Recognition of an Rrf2 family protein by an antibody Fv

A protein surface that mixes hydrocarbon, charged side chains and exposed backbone asks several things of a binder at once. The binder must cover the nonpolar groups, offer partners to the polar groups it takes out of water, and accommodate the charges. The site considered here, on an Rrf2 family protein from Aureibacillus halotolerans, poses this problem across helices and loops in which leucine, valine, proline and methionine lie among acidic residues. All structures in this account are predicted, and every verdict on binding is computed from them rather than measured.

Target sequence: MTTQRTEQIGPSKFRAAVHALAFLANRGTVVSSATLAAHIQSHATFLRRVMSALTQAGLVEAREGRDGGYLLKVPAHLITLADVHLALEPPHECEEHIGHLPSKACEQVVHDLDEQIIEVLKKTQVTVLDTLQMYTLEDLMTQG

Starting antibody Fv: VH: EVQLVESGGGLVQPGKSLKLSCEASGFTYGGNGKHWVRQAPGRGLESVAYISQRGSILKYADAVKGRFTVSRDNAKNLLFLQMNILKSEDTAMYYCAREGIRDVYWGQGTMVTVSS VL: DIQMTQSPSSLPASLGDRVTINCQASQDIGDHLNWYQQKPGKAPKLLIYYADNLADGVPSRFSGSGSGRDSSFTISSLESEDIGSYYCQQTYEELMTFGPGTKLEIK

The predicted pose of the binder on its target:
Amino acid sequence: MTTQRTEQIGPSKFRAAVHALAFLANRGTVVSSATLAAHIQSHATFLRRVMSALTQAGLVEAREGRDGGYLLKVPAHLITLADVHLALEPPHECEEHIGHLPSKACEQVVHDLDEQIIEVLKKTQVTVLDTLQMYTLEDLMTQG
Amino acid sequence: EVQLVESGGGLVQPGKSLKLSCEASGFTYGGNGKHWVRQAPGRGLESVAYISQRGSILKYADAVKGRFTVSRDNAKNLLFLQMNILKSEDTAMYYCAREGIRDVYWGQGTMVTVSS
Amino acid sequence: DIQMTQSPSSLPASLGDRVTINCQASQDIGDHLNWYQQKPGKAPKLLIYYADNLADGVPSRFSGSGSGRDSSFTISSLESEDIGSYYCQQTYEELMTFGPGTKLEIK
């Protein structure tokens, strides 16, 4: 029976991203990869993948060189948890093509059952994003 | 289509109160206004108030502190501005706004006139 | 509070001119600065976000630059539809703070 990992909060990428973004927001300056990895207690390879996704989404800026690292690009009050989720889990190509011409990879997804499955998954995603949209990084960083 | 619609403006006497509302619609997975910004006739833009998405952080311009209260109802996609002890210098077009990462949405405004 | 200043306050210009508007913040705000255009009787329209990024649907003749305390906004070749008021706005703090505005007019 799994115990330790099933008790962890949410997907590990999402948790790591939120912690990293919060740390960057609190520091307000460039933070080295080593410092950031130590803070979130993450393996360097895993952190690099997470930070790459956040950089590609425009939430973080990567700086090169000896004094390099990461800098928060978007102020904490503008970053919703939905923005973080989308940075880590961009929409799947097939899910976006319901109601449009499908790509070659998605042509077999347009069977009656597959259309129903995709519609359910689309509704689930909207519900997830509606919930995550209710929180910003700023909101989570504020103690009650 | 994304819309923010302000309401509740009007003519009011000094010392009285008004409550403004802003209703958000058309956002893909929900949304709400976060800012009140005003513009006196012939003047520039002046921030009035900010409320965080969860409502836990409130910020006010100095000119309105203690008189105005910003609030929200996220279930109904509503943003409010309670304006008490109104003064003639509060006369302005009041906009609600929602600032995102790459965009800012504005309503068309509601006019508040404070005059004897 | 972050104070924003803006110059010039009024800018008469001719069609085809290169136009530059300057903005200063009371503290270092990095790239956390927007530029807006406002037509009479209309809500502000976002032109530039994060100092130098063009908002969707904004013509390429508009540009922004700057970092820290000093920023500028440029129209490379003025067109008649560019008449209006222009505002800088800091996004560093939660409360939106605007420059006093620049009224751009045709000579």

Binder residues carry the prefix H: for the heavy chain or L: for the light chain, and residues without a prefix belong to the target. Numbering runs sequentially along each chain and follows no antibody convention.

In the starting model, H:Tyr29 lies against a helical surface formed by Ala82, Leu86, Leu129, Asp130 and Gln133. CDR-H2 meets the stretch from Met134 to Thr142, while CDR-H3 reaches Ala57, Val74, Leu78 and Asp83. The light chain contacts Val74, Pro75, His77 and Glu138. This Fv is the initial running best, and each design is made from the running best and compared with it.

The first design carries L:H32W, in CDR-L1, and the predicted effect is strongly positive. L:His32 rests on Pro75 alone, whereas the tryptophan extends across Leu72, Lys73, Val74 and Pro75 and forms a hydrogen bond to the backbone of Lys73. An indole offers both a broad nonpolar face and an NH donor, which probably suits a segment that exposes hydrocarbon and backbone together. Elsewhere, L:Glu93 gains a backbone hydrogen bond with His77. The heavy chain loses hydrogen bonds from H:Lys34 to His77 and from H:Tyr50 to Glu138, along with the packing of H:Arg54 against Asp139. This design becomes the running best.

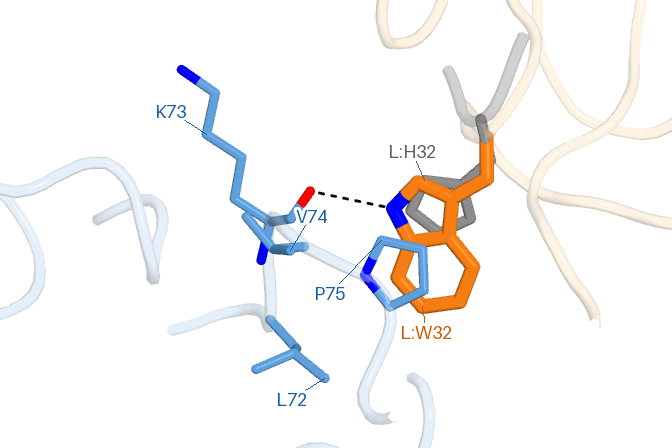
The L:H32W mutation beside target Leu72, Lys73, Val74 and Pro75, with the old side chain in gray, the new one in orange and target residues in blue. Throughout, dashed lines are the polar contacts of just the one model drawn; the text counts only contacts that most of the models share.

The CDR-H2 mutation H:Q53R is predicted to be strongly deleterious. H:Gln53 lies against Met134 in the running best, but the arginine variant cannot be placed on the target with confidence. A longer, charged side chain may be hard to accommodate here, although there are no reliable new contacts to support that explanation. Glutamine is retained.

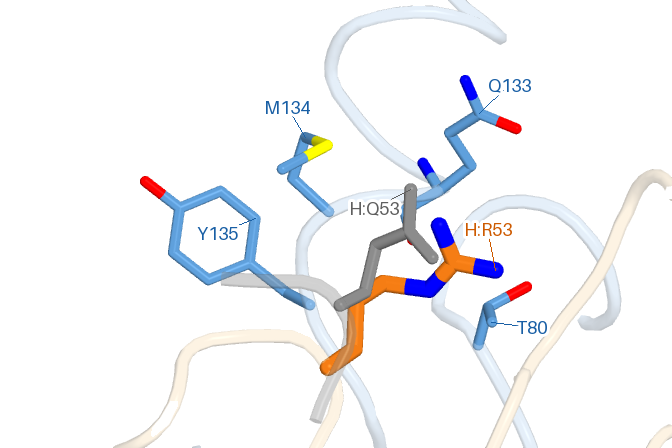
The H:Q53R mutation with target Thr80, Gln133, Met134 and Tyr135.

In CDR-H3, H:E99L has a large negative predicted effect. The glutamate packs against Leu78, whereas its replacement only grazes that residue, and nearby H:Ile101 loses its packing against Asp83. Pairing leucine with leucine looks attractive on polarity alone, but hydrophobic contact also requires the right geometry. Glutamate branches farther from the backbone, and its shape or its carboxylate may help position the loop. The mutation is dropped.

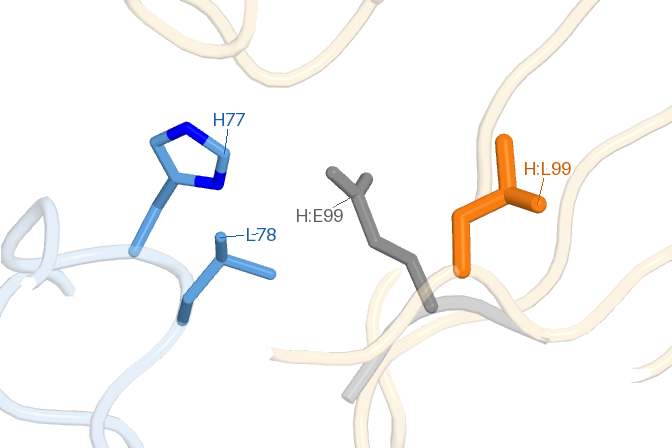
The H:E99L mutation with target His77 and Leu78.

The next design introduces H:Y29L into CDR-H1, a change predicted to be deleterious. The tyrosine rests on Leu129 in the running best, while leucine finds no lasting contact with the target, plausibly because it lacks the reach and flat face of the ring. Hydrogen bonds appear from H:Lys34 to the His77 backbone, from H:Tyr50 to Glu138 and from H:Ser52 to Asp139. They do not make up the difference, and the running best stands.

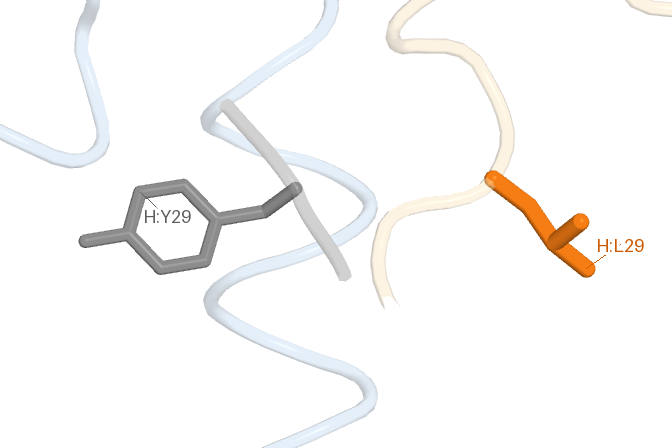
The H:Y29L mutation, with the old binder laid onto the new pose and no target residue near enough to be drawn.

When H:G30D in CDR-H1 is combined with H:Y50N in CDR-H2, the predicted effect is negative. H:Gly30 only brushes Gln133, and the aspartate makes a backbone hydrogen bond with it. H:Tyr50 has a marginal contact with His77, while the smaller asparagine has no consistent partner. The cost could come from losing glycine's conformational freedom, adding charge near an acidic surface or removing an aromatic ring, and the paired mutations leave these possibilities unresolved. Neither is kept.

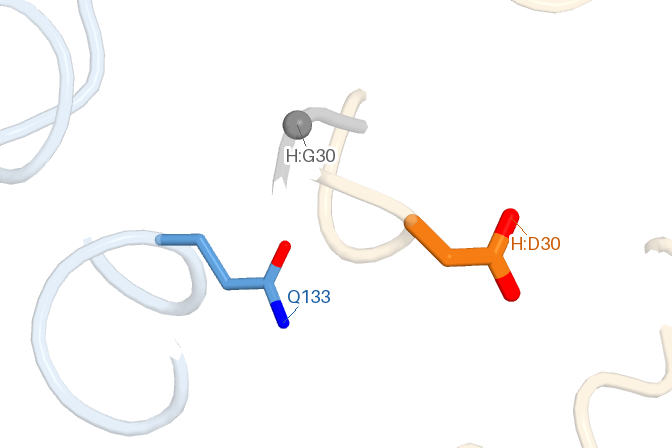
The H:G30D mutation with target Gln133, the old binder being laid onto the new pose.

Together, H:S56I in CDR-H2 and H:E99T in CDR-H3 are predicted to be deleterious. H:Ser56 lightly touches Asp139, but isoleucine makes no stable contact there. Threonine at H:99, like leucine before it, keeps only a glancing contact with Leu78, and L:Trp32 loses its packing against Leu72. The repeated loosening at Leu78 suggests that glutamate fits better, although H:S56I may share responsibility for this result. The running best is unchanged.

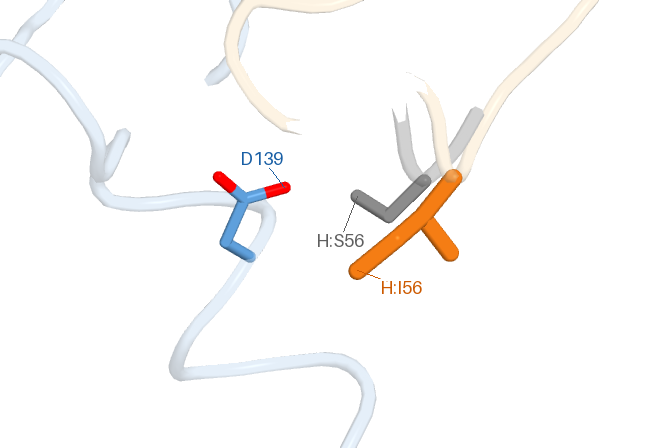
The H:S56I mutation with target Asp139.

Back in CDR-L1, L:W32Y is predicted to be neutral. Tyrosine preserves the packing against Lys73, Val74 and Pro75. Where tryptophan packs against Leu72 and bonds to the Lys73 backbone, tyrosine forms a hydrogen bond to the Leu72 backbone. Both residues combine a sizeable aromatic surface with a donor, so they appear to solve the same problem in slightly different ways. Tryptophan stays in the running best.

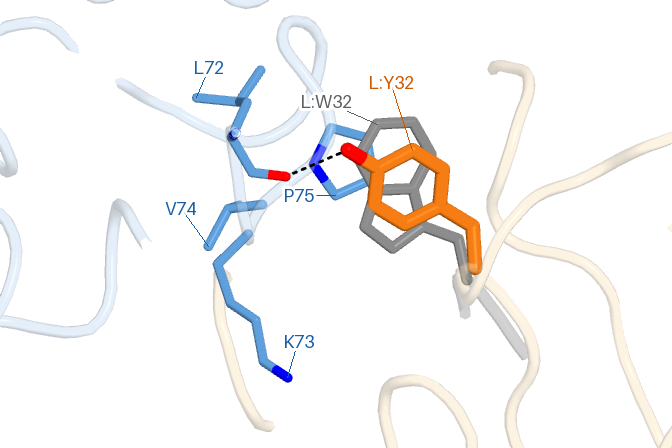
The L:W32Y mutation with target Leu72, Lys73, Val74 and Pro75.

For H:Y29R, the predicted effect is negative. The packing of tyrosine against Leu129 gives way to faint contacts with Ala82, Leu86, Leu129 and Gln133. Arginine is long enough to reach this largely nonpolar patch, but a flexible chain with a charged tip probably covers it less well than a rigid ring. Tyrosine is retained.

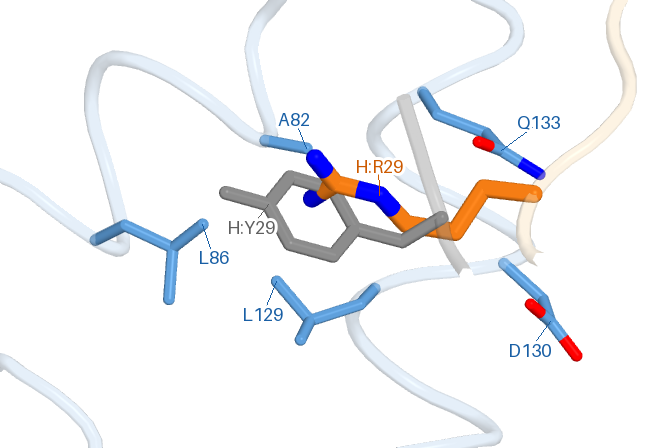
The H:Y29R mutation with target Ala82, Leu86, Leu129, Asp130 and Gln133.

A design pairing H:G33V in CDR-H1 with L:E94P in CDR-L3 has a positive predicted effect. L:Glu94 packs against His77 but holds its negative charge close to Glu138. Proline keeps the His77 contact and removes that likely repulsion. Neither glycine nor valine at H:33 consistently touches the target, yet H:Asn32 next door gains a hydrogen bond to Gln133, and H:Gln53 gains one to the Gln133 backbone. Charge relief and a change in loop shape are both plausible, so neither mutation can be credited alone. Both enter the running best.

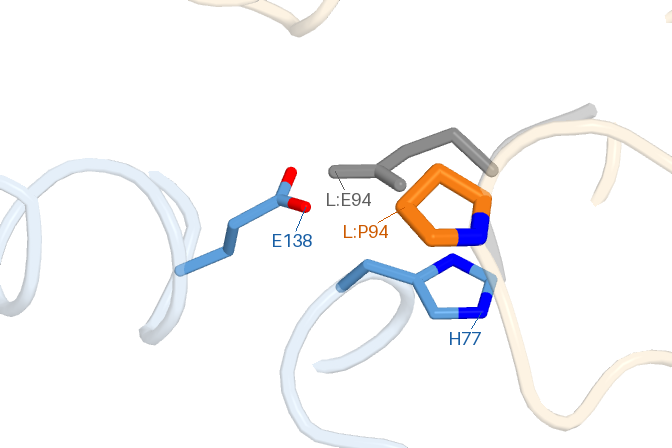
The L:E94P mutation with target His77 and Glu138.

On this background, H:Y29S is predicted to be deleterious. The tyrosine now lies against Ala82, Leu129, Asp130 and Gln133, and serine maintains none of these contacts. Packing is also lost between H:Arg54 and Met134 and between L:Trp32 and Leu72. A hydroxyl on a short side chain seems no better able to stand in for the ring than leucine or arginine, and the mutation is set aside.

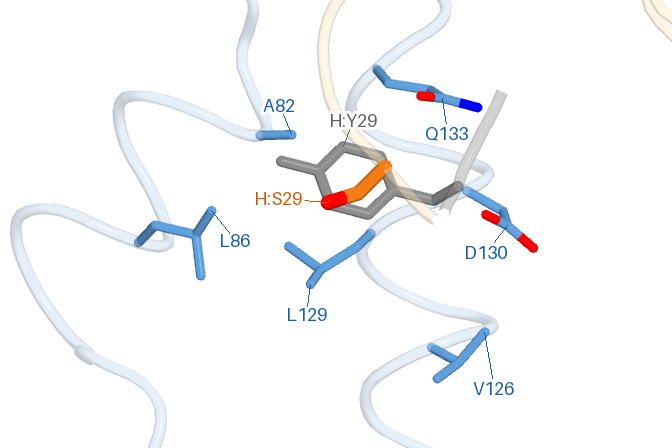
The H:Y29S mutation with target Ala82, Leu86, Val126, Leu129, Asp130 and Gln133.

The CDR-H2 mutation H:S52N is predicted to be beneficial. Serine and asparagine both form a hydrogen bond to Asp139. Meanwhile, H:Gln53 loses its bond to the Gln133 backbone, and H:Ile57 no longer packs against Glu138. The longer amide may present its donor to the carboxylate at a better distance or angle, but the contacts alone do not explain the gain. This design becomes the running best.

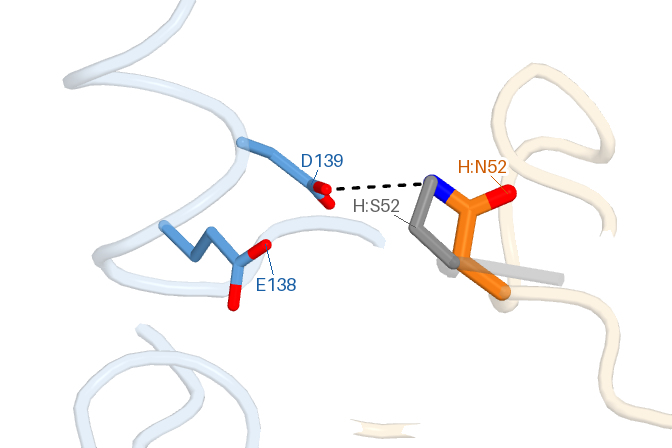
The H:S52N mutation with target Glu138 and Asp139.

Combining H:Q53P in CDR-H2 with L:M96R in CDR-L3 gives a negative predicted effect. Proline keeps the glutamine's contact with Met134 and exchanges Gln133 for Thr136. L:Met96 has no regular partner on the target, whereas arginine forms a hydrogen bond to His77. L:Tyr50 gains packing against Lys73, but L:Asp31 now sits near the similarly charged Glu61. That repulsion, or the cost of taking arginine out of water, could outweigh the added contacts. The pair is not carried forward.

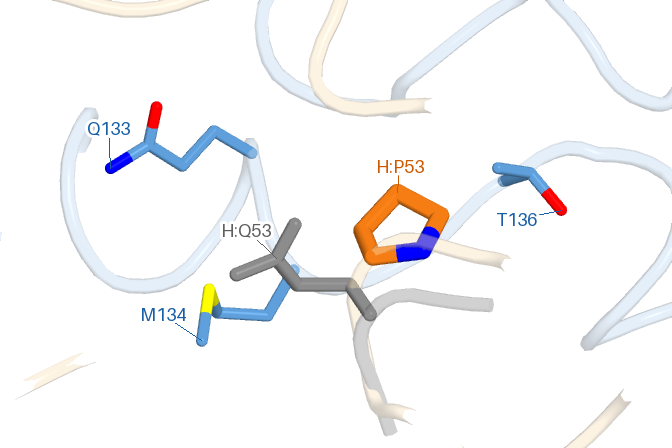
The H:Q53P mutation with target Gln133, Met134 and Thr136.

With H:G100E in CDR-H3 and L:G30R in CDR-L1, predicted binding is essentially unchanged. Glutamate at H:100 merely skims Leu78, as glycine does. L:Arg30 reaches the target where glycine has no persistent contact, lying against Leu71 and bonding to the Leu72 backbone. H:Ile101 gains packing against Leu78, and H:Gln53 trades its packing against Gln133 for a hydrogen bond to that residue's backbone. The cost of ordering and desolvating long, charged side chains may offset the new contacts, or the mutations may cancel each other. Neither is adopted.

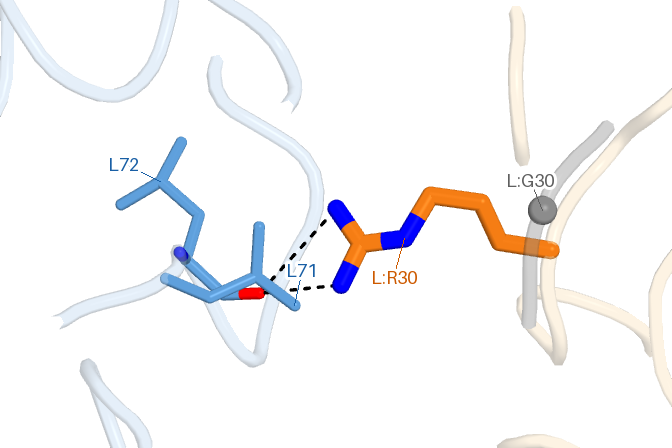
The L:G30R mutation with target Leu71 and Leu72.

On its own, H:Q53P is predicted to be neutral. Packing again shifts from Gln133 and Met134 to Met134 and Thr136. H:Val33 gains contact with Leu78, while H:Gly30 loses its backbone hydrogen bond with Asp130. The glutamine amide therefore seems dispensable when Met134 remains covered, and the earlier penalty probably stems from L:M96R, alone or in combination with the proline. The running best keeps glutamine.

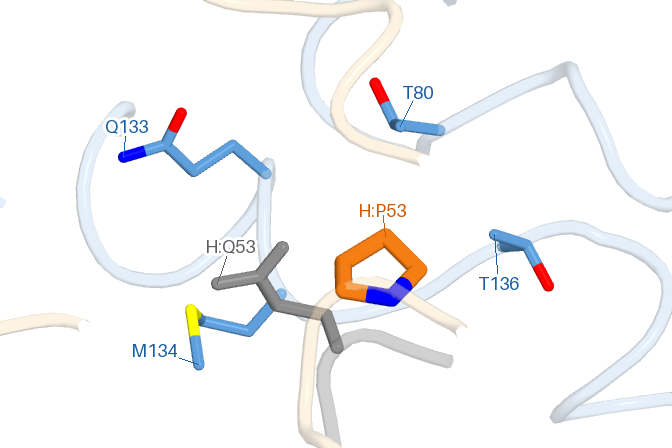
The H:Q53P mutation with target Thr80, Gln133, Met134 and Thr136.

The best design overall carries L:H32W, H:G33V, L:E94P and H:S52N. Its interface is modelled with confidence, and its predicted binding is far better than that of the starting Fv.

Final sequence: VH: EVQLVESGGGLVQPGKSLKLSCEASGFTYGGNVKHWVRQAPGRGLESVAYINQRGSILKYADAVKGRFTVSRDNAKNLLFLQMNILKSEDTAMYYCAREGIRDVYWGQGTMVTVSS VL: DIQMTQSPSSLPASLGDRVTINCQASQDIGDWLNWYQQKPGKAPKLLIYYADNLADGVPSRFSGSGSGRDSSFTISSLESEDIGSYYCQQTYEPLMTFGPGTKLEIK

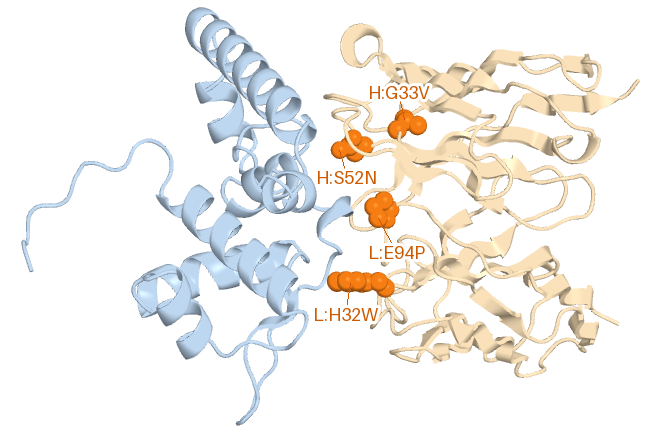
The whole final complex, with the target in pale blue, the binder in pale orange and side chains that differ from the start as orange spheres.

Against this target, the predictions favor aromatic side chains on two separate patches. At L:32, tryptophan or tyrosine covers Lys73, Val74 and Pro75 while bonding to exposed backbone. At H:29, tyrosine covers the helical surface around Leu129 and is preferred to leucine, arginine and serine. In CDR-H3, glutamate is the favored residue at H:99 against Leu78. It is accompanied by H:Ile101 against Leu59, Val74 and Asp83 and by H:Arg102 at the Ala57 backbone, although neither of these positions is tested by mutation.

Along the acidic edge, the models prefer asparagine to serine at H:52 as a donor to Asp139. They also favor uncharged proline at L:94 near Glu138, a change assessed only together with valine at H:33. Glutamine or proline serves at H:53 against Met134. The predictions argue against arginine at H:53 and probably at L:96, against leucine at H:99, and against assuming that an extra hydrogen bond will pay for lost packing or for bringing like charges together.